A helical minibinder against a sigma-70 region 4 domain protein

The surface covered by this binder joined three parts of its target, an RNA polymerase sigma-70 region 4 domain-containing protein from Paenibacillus. A loop near the N-terminus offered leucine and phenylalanine side chains, a neighbouring helix presented arginine and lysine, and the C-terminal tail ended in a tryptophan. The binder laid the two helices of its 65-residue chain across this mixture of greasy and charged groups. All structures and binding changes described here came from computation, and none was measured.

Target sequence: MLAEQLELFPRATKEDIEATRQLLDEYVACVNNVKVLEEDGIEKLDPEEKKTYDKSVYKINRLNRAVKLIVNQDIREIIKYRYIEGNGHSLTIQKYAKVMDVSTVNRKINKGIESIADSLIKW

Starting binder: SPEKEARIQSLADQARALDARISALYDKEQATSSKGEKESYRDQQDALYDQLEAVVEELRAVLAQ

Folding the sequences together gives this model.
Amino acid sequence: MLAEQLELFPRATKEDIEATRQLLDEYVACVNNVKVLEEDGIEKLDPEEKKTYDKSVYKINRLNRAVKLIVNQDIREIIKYRYIEGNGHSLTIQKYAKVMDVSTVNRKINKGIESIADSLIKW
Amino acid sequence: SPEKEARIQSLADQARALDARISALYDKEQATSSKGEKESYRDQQDALYDQLEAVVEELRAVLAQ
Repeated sequence: MLAEQLELFPRATKEDIEATRQLLDEYVACVNNVKVLEEDGIEKLDPEEKKTYDKSVYKINRLNRAVKLIVNQDIREIIKYRYIEGNGHSLTIQKYAKVMDVSTVNRKINKGIESIADSLIKW
Repeated sequence: SPEKEARIQSLADQARALDARISALYDKEQATSSKGEKESYRDQQDALYDQLEAVVEELRAVLAQ
């Protein structure tokens, strides 16, 4: 019975989890947009672009820290592969279904999203 | 082993205590309108996050034994 994630801060609601899933789906696009703005020169951004840049950097930092707080190694690596590296659902199943049932992969993804949501509350 | 379980509980308690301190600093940051105070509270939160990450890393190592 040691295969399950230790829940450090179990407090996220279903709504929090869904919002977190949406943030994770946007992660790679957010990183790419930040890179483009940095290449153009941060000092050249107009006020609206600067505002968007600051919000994106903040979201990226918050998500990176939340991923580091995922206790279970398998869950953390699956989350990184799917969302941080941006490989998407199909490639994630393809990679991890070799060593565990598809239902187990999906459950680990959901537990990872829950862990991140728990960490993001009050952010 | 009882020793391993006690160590896991101790590390989990440490992580929860750090999280509570971070939450309190977040509340203070939101409550002030001072830009300088907000920056100070954010720096303190960042330092505690570094400690929290270290505690979680140690917890992962113990759980892997």

In the starting model, the binder's first helix ran from the target's Leu8 and Phe9 to its Lys122 and Trp123. The second helix set acidic side chains against the target's Arg65 and hydrophobic ones against its Leu69. Each variant was compared with the baseline, meaning the best design up to that point.

The variant combining E53K and R60H was predicted to perform far worse than the baseline. The binder's Glu53 had formed a salt bridge with the target's Arg65 and rested against its Lys68, while binder Arg60 had hydrogen-bonded to the backbone of target Lys68 and Ile70. No reliable pose emerged afterwards. A lysine facing basic residues would plausibly be repelled, but the effects of the two swaps could not be separated.

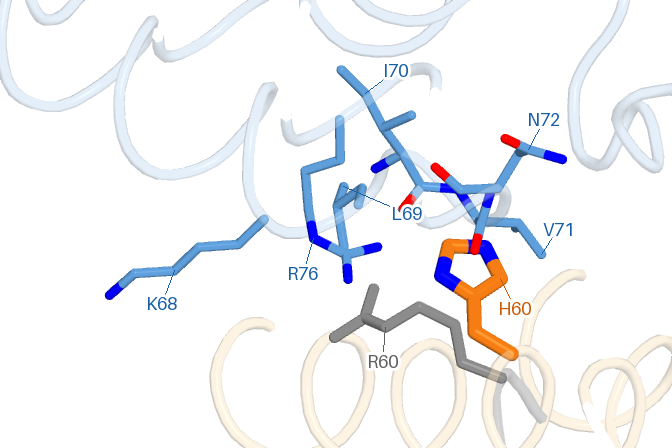
R60H laid onto the baseline pose near target Lys68, Ile70, Val71 and Arg76, with the old side chain gray, the new one orange and target residues blue. In every panel, a dashed line is a polar contact in that particular model; a bond that most other predictions lack is treated as absent in the text.

With S23K, interaction with the target was predicted to be favoured, and this variant became the baseline. In the binder's first helix, Ser23 had only grazed the target's Lys122, and the lysine made similarly faint contact with target Ile121. Those contacts did not explain the gain.

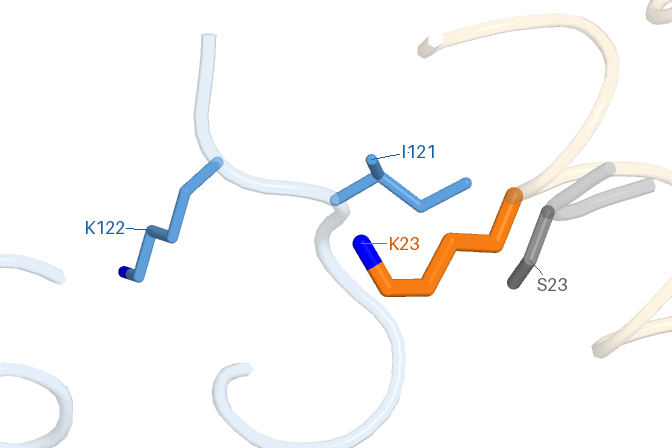
S23K beside target Ile121 and Lys122.

After Y49D, the computed affinity was far lower. The binder's Tyr49, in the second helix, had lain against the target's Arg65, and with aspartate the complex could not be placed with confidence. An acid might seem a natural partner for arginine, but the broad ring apparently supplied packing that a short carboxylate could not replace.

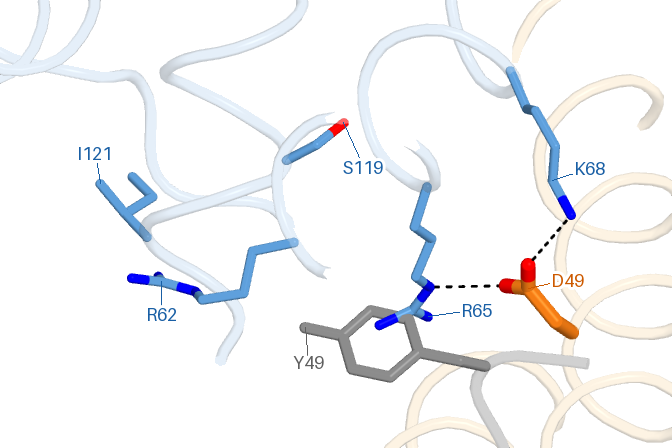
Y49D among target Arg62, Arg65, Lys68, Ser119 and Ile121.

Predicted binding suffered badly when D27E and A54P were made together. Neither Asp27 in the binder's first helix nor Ala54 in its second had kept a steady contact with the target, yet the variant had no dependable pose. Proline lacks the amide hydrogen that a helix needs, so distortion of the second helix was the likelier cause, although it was not tested alone.

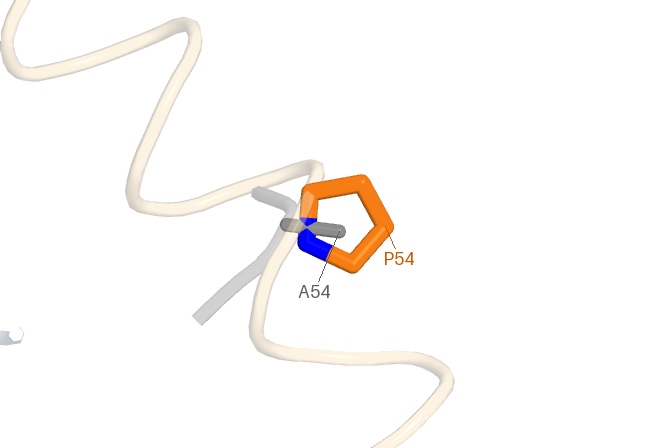
A54P laid onto the baseline pose, with no target residue close enough to draw.

Engineered into the baseline, L52Q greatly loosened modelled binding. The binder's Leu52 had nestled against both Phe9 and Leu69 of the target, linking the N-terminal loop to the helix. With glutamine there was no convincing pose, probably because a polar amide suited this greasy patch poorly.

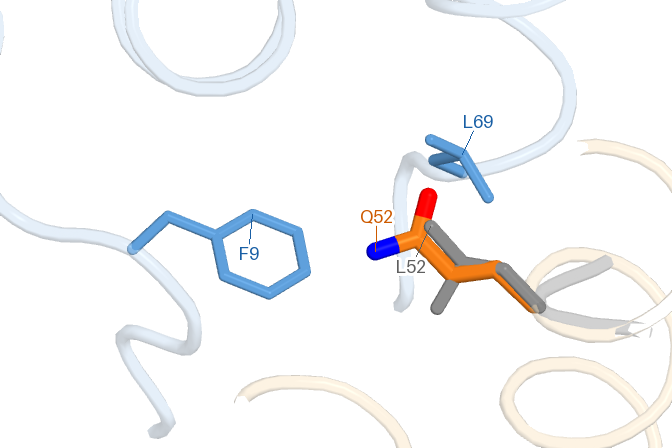
L52Q laid onto the baseline pose beside target Phe9 and Leu69.

The L52I variant was also predicted to perform far worse than the baseline. Isoleucine kept the contact with target Leu69 but lost Phe9, and the binder's Ala15 came away from target Leu8. Hydrophobicity alone was evidently insufficient. Isoleucine branches closer to the backbone than leucine does, and that shape seemed unable to satisfy both partners.

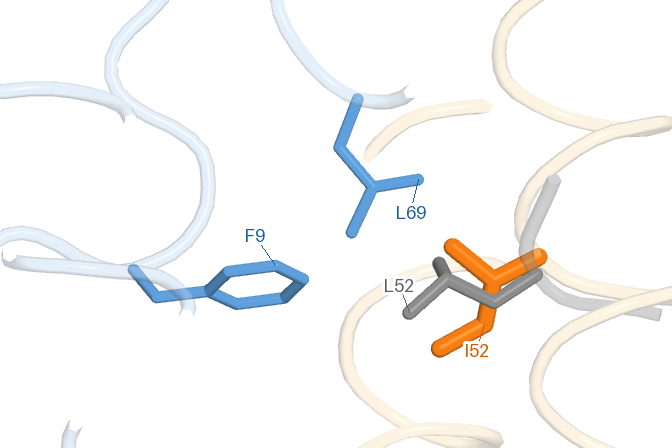
L52I beside target Phe9 and Leu69.

Under the paired swaps V56I and L59A, the modelled interaction was strongly disfavoured. Further along the binder's second helix, Val56 had touched the target's Leu69 and Leu59 its Leu6, and the variant yielded no trustworthy pose. Crowding from the larger isoleucine, a gap left by alanine, or both could have been responsible.

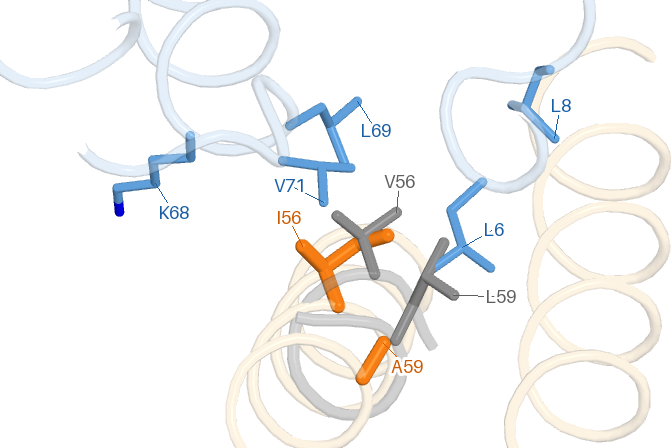
V56I and L59A near target Leu6, Leu8, Leu69 and Val71.

After D19E and L63V, the expected affinity was much lower. The binder's Asp19 had sat against target Phe9 and formed a salt bridge with target Arg11, while binder Leu63, near the end of the second helix, had touched target Ala3. The variant's position was left unresolved. One swap lengthened an acid and the other shortened a hydrophobic side chain, and neither could be singled out.

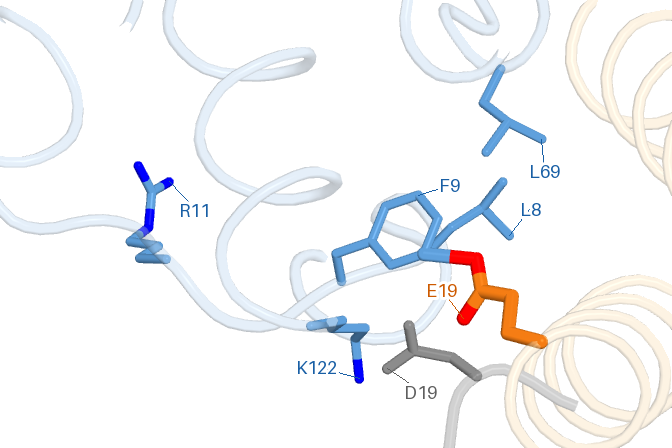
D19E near target Leu8, Phe9 and Arg11.

With D19H, predicted binding improved greatly, and the swap was carried forward alongside S23K. Histidine gave up the salt bridge to target Arg11 but stayed against Phe9, reached Ile121 and hydrogen-bonded to the backbone of Ser119. Elsewhere, the binder's Gln45 gained a hydrogen bond to target Arg62. A ring able both to pack and to hydrogen-bond appeared well suited to spanning the target's N-terminal loop and C-terminal region.

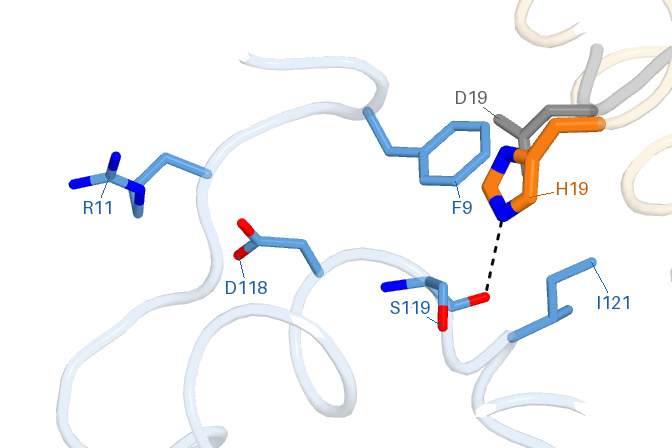
D19H among target Phe9, Arg11, Ser119 and Ile121.

Introduced into this new baseline, Y49M loosened predicted binding. The binder's Tyr49 now lay against both Arg62 and Arg65 of the target, whereas methionine kept only Arg65. The binder's Tyr26 also lost its packing and backbone hydrogen bond with target Trp123. Together with the aspartate result, this suggested that the site preferred a broad aromatic side chain, which methionine only partly replaced.

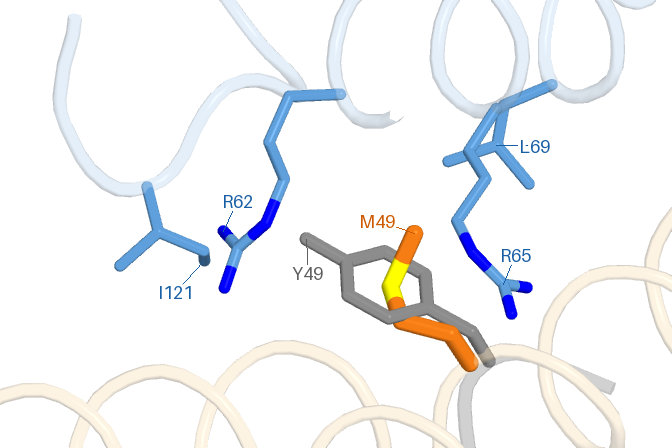
Y49M beside target Arg62, Arg65, Leu69 and Ile121.

The Y26Q variant performed far worse than the baseline in the model. Tyr26, in the binder's first helix, had fitted against the target's Ile121, Lys122 and Trp123 and hydrogen-bonded to the backbone of Lys122 and Trp123. Glutamine left no credible pose. It can form hydrogen bonds too, so the missing ring surface was the more probable problem.

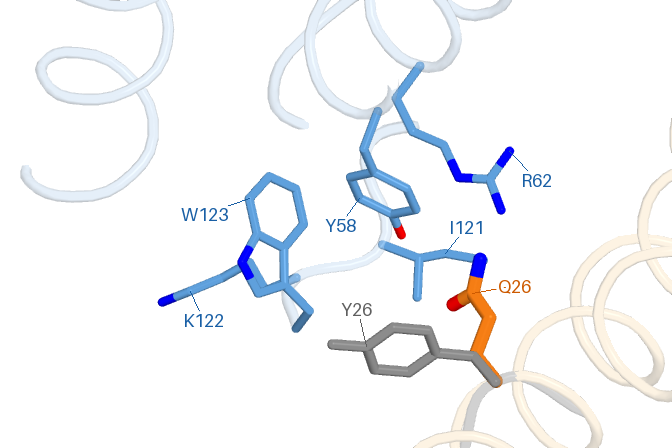
Y26Q laid onto the baseline pose near target Ile121, Lys122 and Trp123.

Under Q30M, the predicted interaction was essentially unaffected, and the baseline stood. Neither glutamine nor methionine at this position in the binder's first helix held a lasting contact with the target, so the added hydrophobic surface seemed to have no partner.

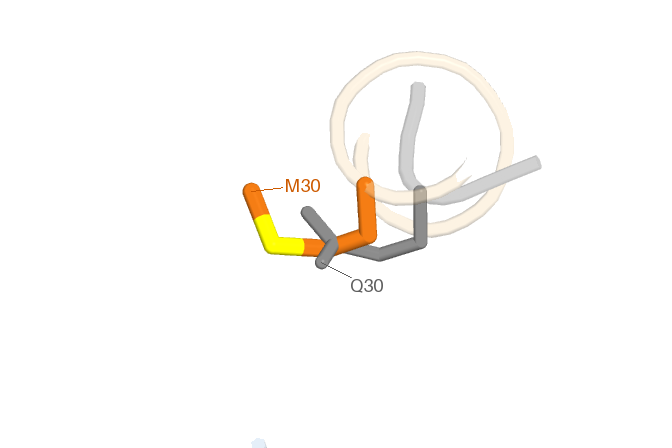
Q30M, with no target residue close enough to draw.

After A12K and Y26H, the computed affinity was higher, and both swaps joined the baseline. The binder's Ala12 had just brushed target Leu8, whereas lysine lay against both Leu6 and Leu8, presumably using the hydrocarbon part of its side chain. Binder His26 kept the packing with target Ile121 and Trp123 and the backbone hydrogen bond to Lys122. It gave up tyrosine's other tail contacts but added hydrogen bonds to target Tyr58 and Arg62. Both positions made new contacts, and the gain could not be assigned to either alone.

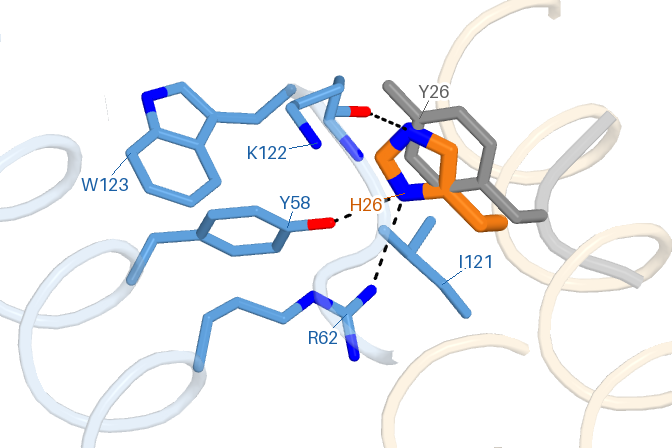
Y26H among target Tyr58, Arg62, Ile121, Lys122 and Trp123.

As for R42Y, modelled binding was about unchanged, and the swap was not kept. Arg42, in the binder's second helix, had no persistent target contact, while tyrosine leaned on the target's Tyr58 and hydrogen-bonded to its Asn61. Why these additions brought no clear benefit was not apparent from the contacts.

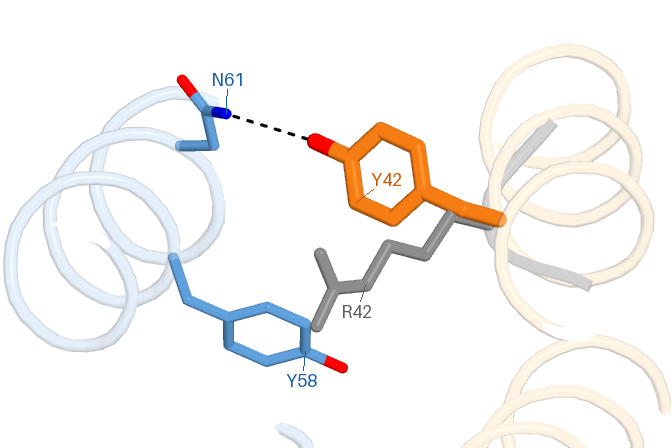
R42Y beside target Tyr58 and Asn61.

Built into the baseline, E53W weakened predicted binding. Like the glutamate, tryptophan lay against the target's Arg65 and Lys68, and it also reached Leu69, but it could not form the salt bridge to Arg65. The binder's Asp50 lost its own salt bridge to that arginine, and binder Arg60 no longer rested on target Arg76. The extra packing apparently did not repay the lost charge pairing.

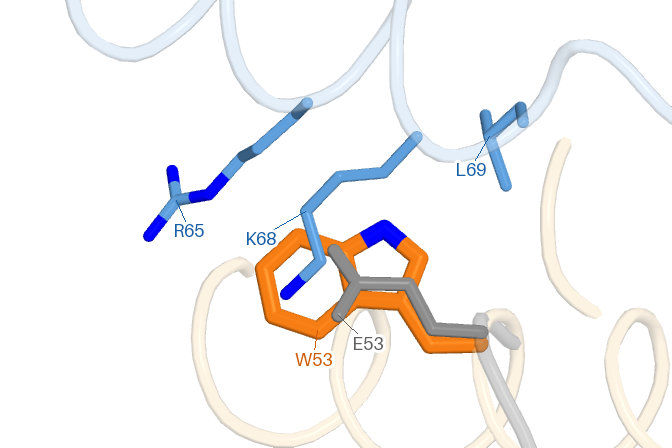
E53W against target Arg65, Lys68 and Leu69.

The R60Q variant was predicted to perform on par with the baseline, which retained arginine. Glutamine kept the hydrogen bonds to the backbone of target Lys68 and Ile70 and the packing on Val71. It lost the backbone bond to Val71 and the contact with target Arg76, which also removed a close approach of like charges. Meanwhile, binder Glu53 gained a salt bridge to target Lys68, and binder His26 lost its hydrogen bond to target Tyr58. Gains and losses may have cancelled, and a positive charge at binder position 60 seemed dispensable.

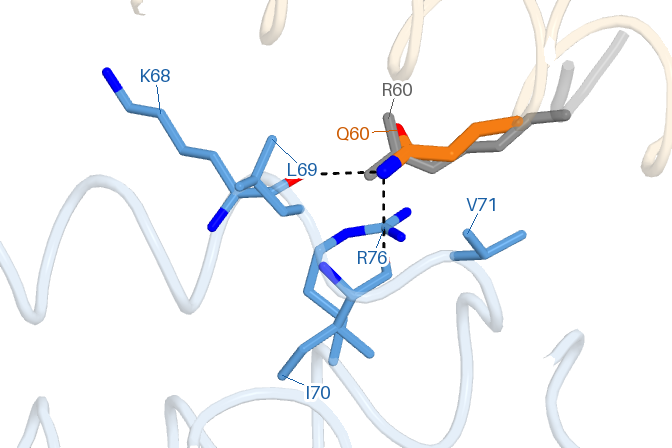
R60Q near target Lys68, Ile70, Val71 and Arg76.

With R16N, the computed interaction was largely unaffected, and the swap was not adopted. In the binder's first helix, asparagine reproduced both the hydrogen bond that Arg16 had made to the backbone of target Leu8 and its packing on Phe9, although binder Lys12 slipped off Leu8. Here too, a neutral amide seemed able to do an arginine's main job.

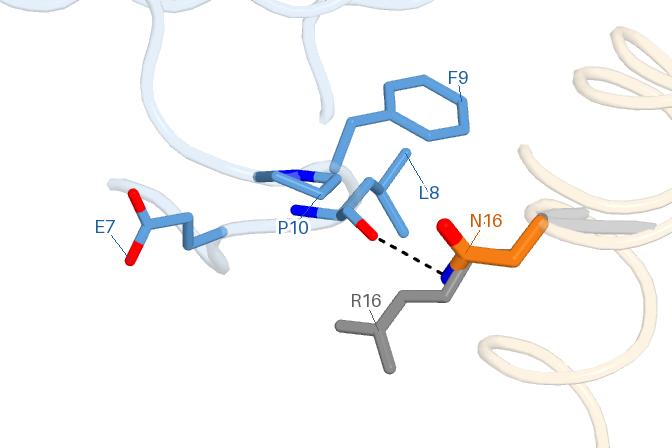
R16N beside target Glu7, Leu8, Phe9 and Pro10.

After K23L, the predicted affinity was lower. Leucine settled against target Ile121, which the binder's Lys23 had scarcely reached, but binder His19 lost its own contact with that residue. The new packing may have come at the expense of a more useful interaction, though this would not explain why lysine had earlier done better than serine.

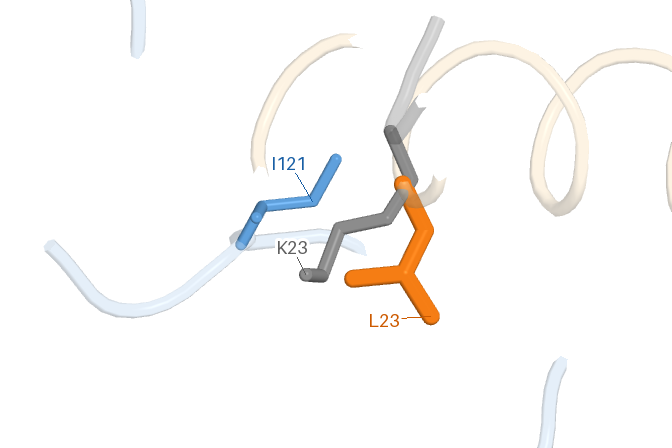
K23L beside target Ile121.

With E53N and L63I together, modelled binding suffered severely. The binder's Glu53 had been paired with target Arg65 and in contact with Lys68, while binder Leu63 had by now come to lie on target Leu6. No well-defined pose remained. Loss of the acid fitted the earlier results at position 53, but the altered branching at position 63 could also have contributed.

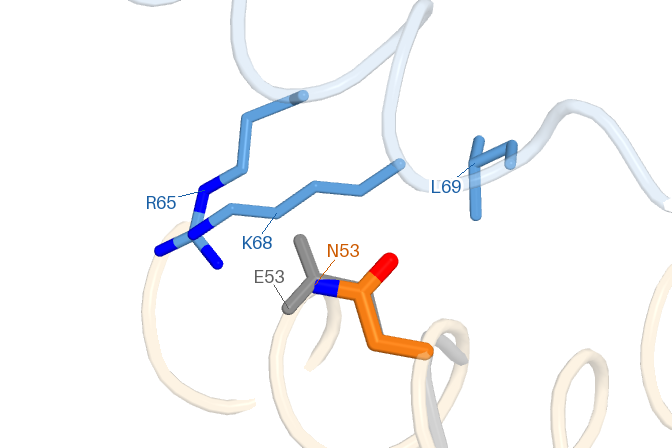
E53N laid onto the baseline pose near target Arg65, Lys68 and Leu69.

The best design overall carried A12K, D19H, S23K and Y26H, all in the first helix. It was predicted to bind far better than the starting design, and its interface was modelled with confidence.

Final binder: SPEKEARIQSLKDQARALHARIKALHDKEQATSSKGEKESYRDQQDALYDQLEAVVEELRAVLAQ

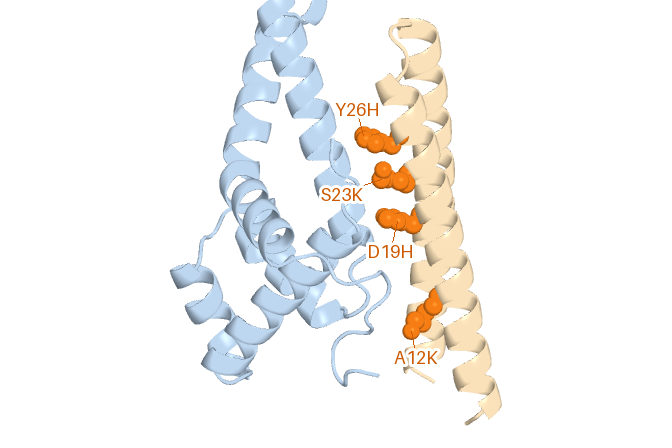
The whole final complex, with the target pale blue, the binder pale orange and the side chains that differ from the start shown as orange spheres.

Taken together, the predictions favoured a closely fitted hydrophobic surface against the target's Leu6, Leu8, Phe9 and Leu69. Binder position 52 needed leucine, with even isoleucine faring badly. Binder Val56, Leu59 and Leu63 extended that surface, though they were only changed in paired variants. Against the target's basic helix, the predictions favoured tyrosine at binder position 49 and glutamate at 53, with binder Asp46 and Asp50 also pairing with target Arg65.

Toward the target's C-terminal tail, the preference was for rings that could pack and hydrogen-bond: histidine at binder position 19, and histidine or tyrosine at 26. Lysine was the best of the residues tried at binder position 23, for unclear reasons, and lysine at 12 was supported only in combination with His26. Binder positions 16 and 60 hydrogen-bonded to the target's backbone and accepted either arginine or the amide tried there, while the swaps at 30 and 42 made little difference.

The predictions argued against removing the ring at binder position 26 or 49, reshaping the leucine at 52, giving up the acid at 53 and, less certainly, putting proline within a helix. They also gave little reason to add a contact for its own sake, particularly where a neighbouring binder residue lost one as a result.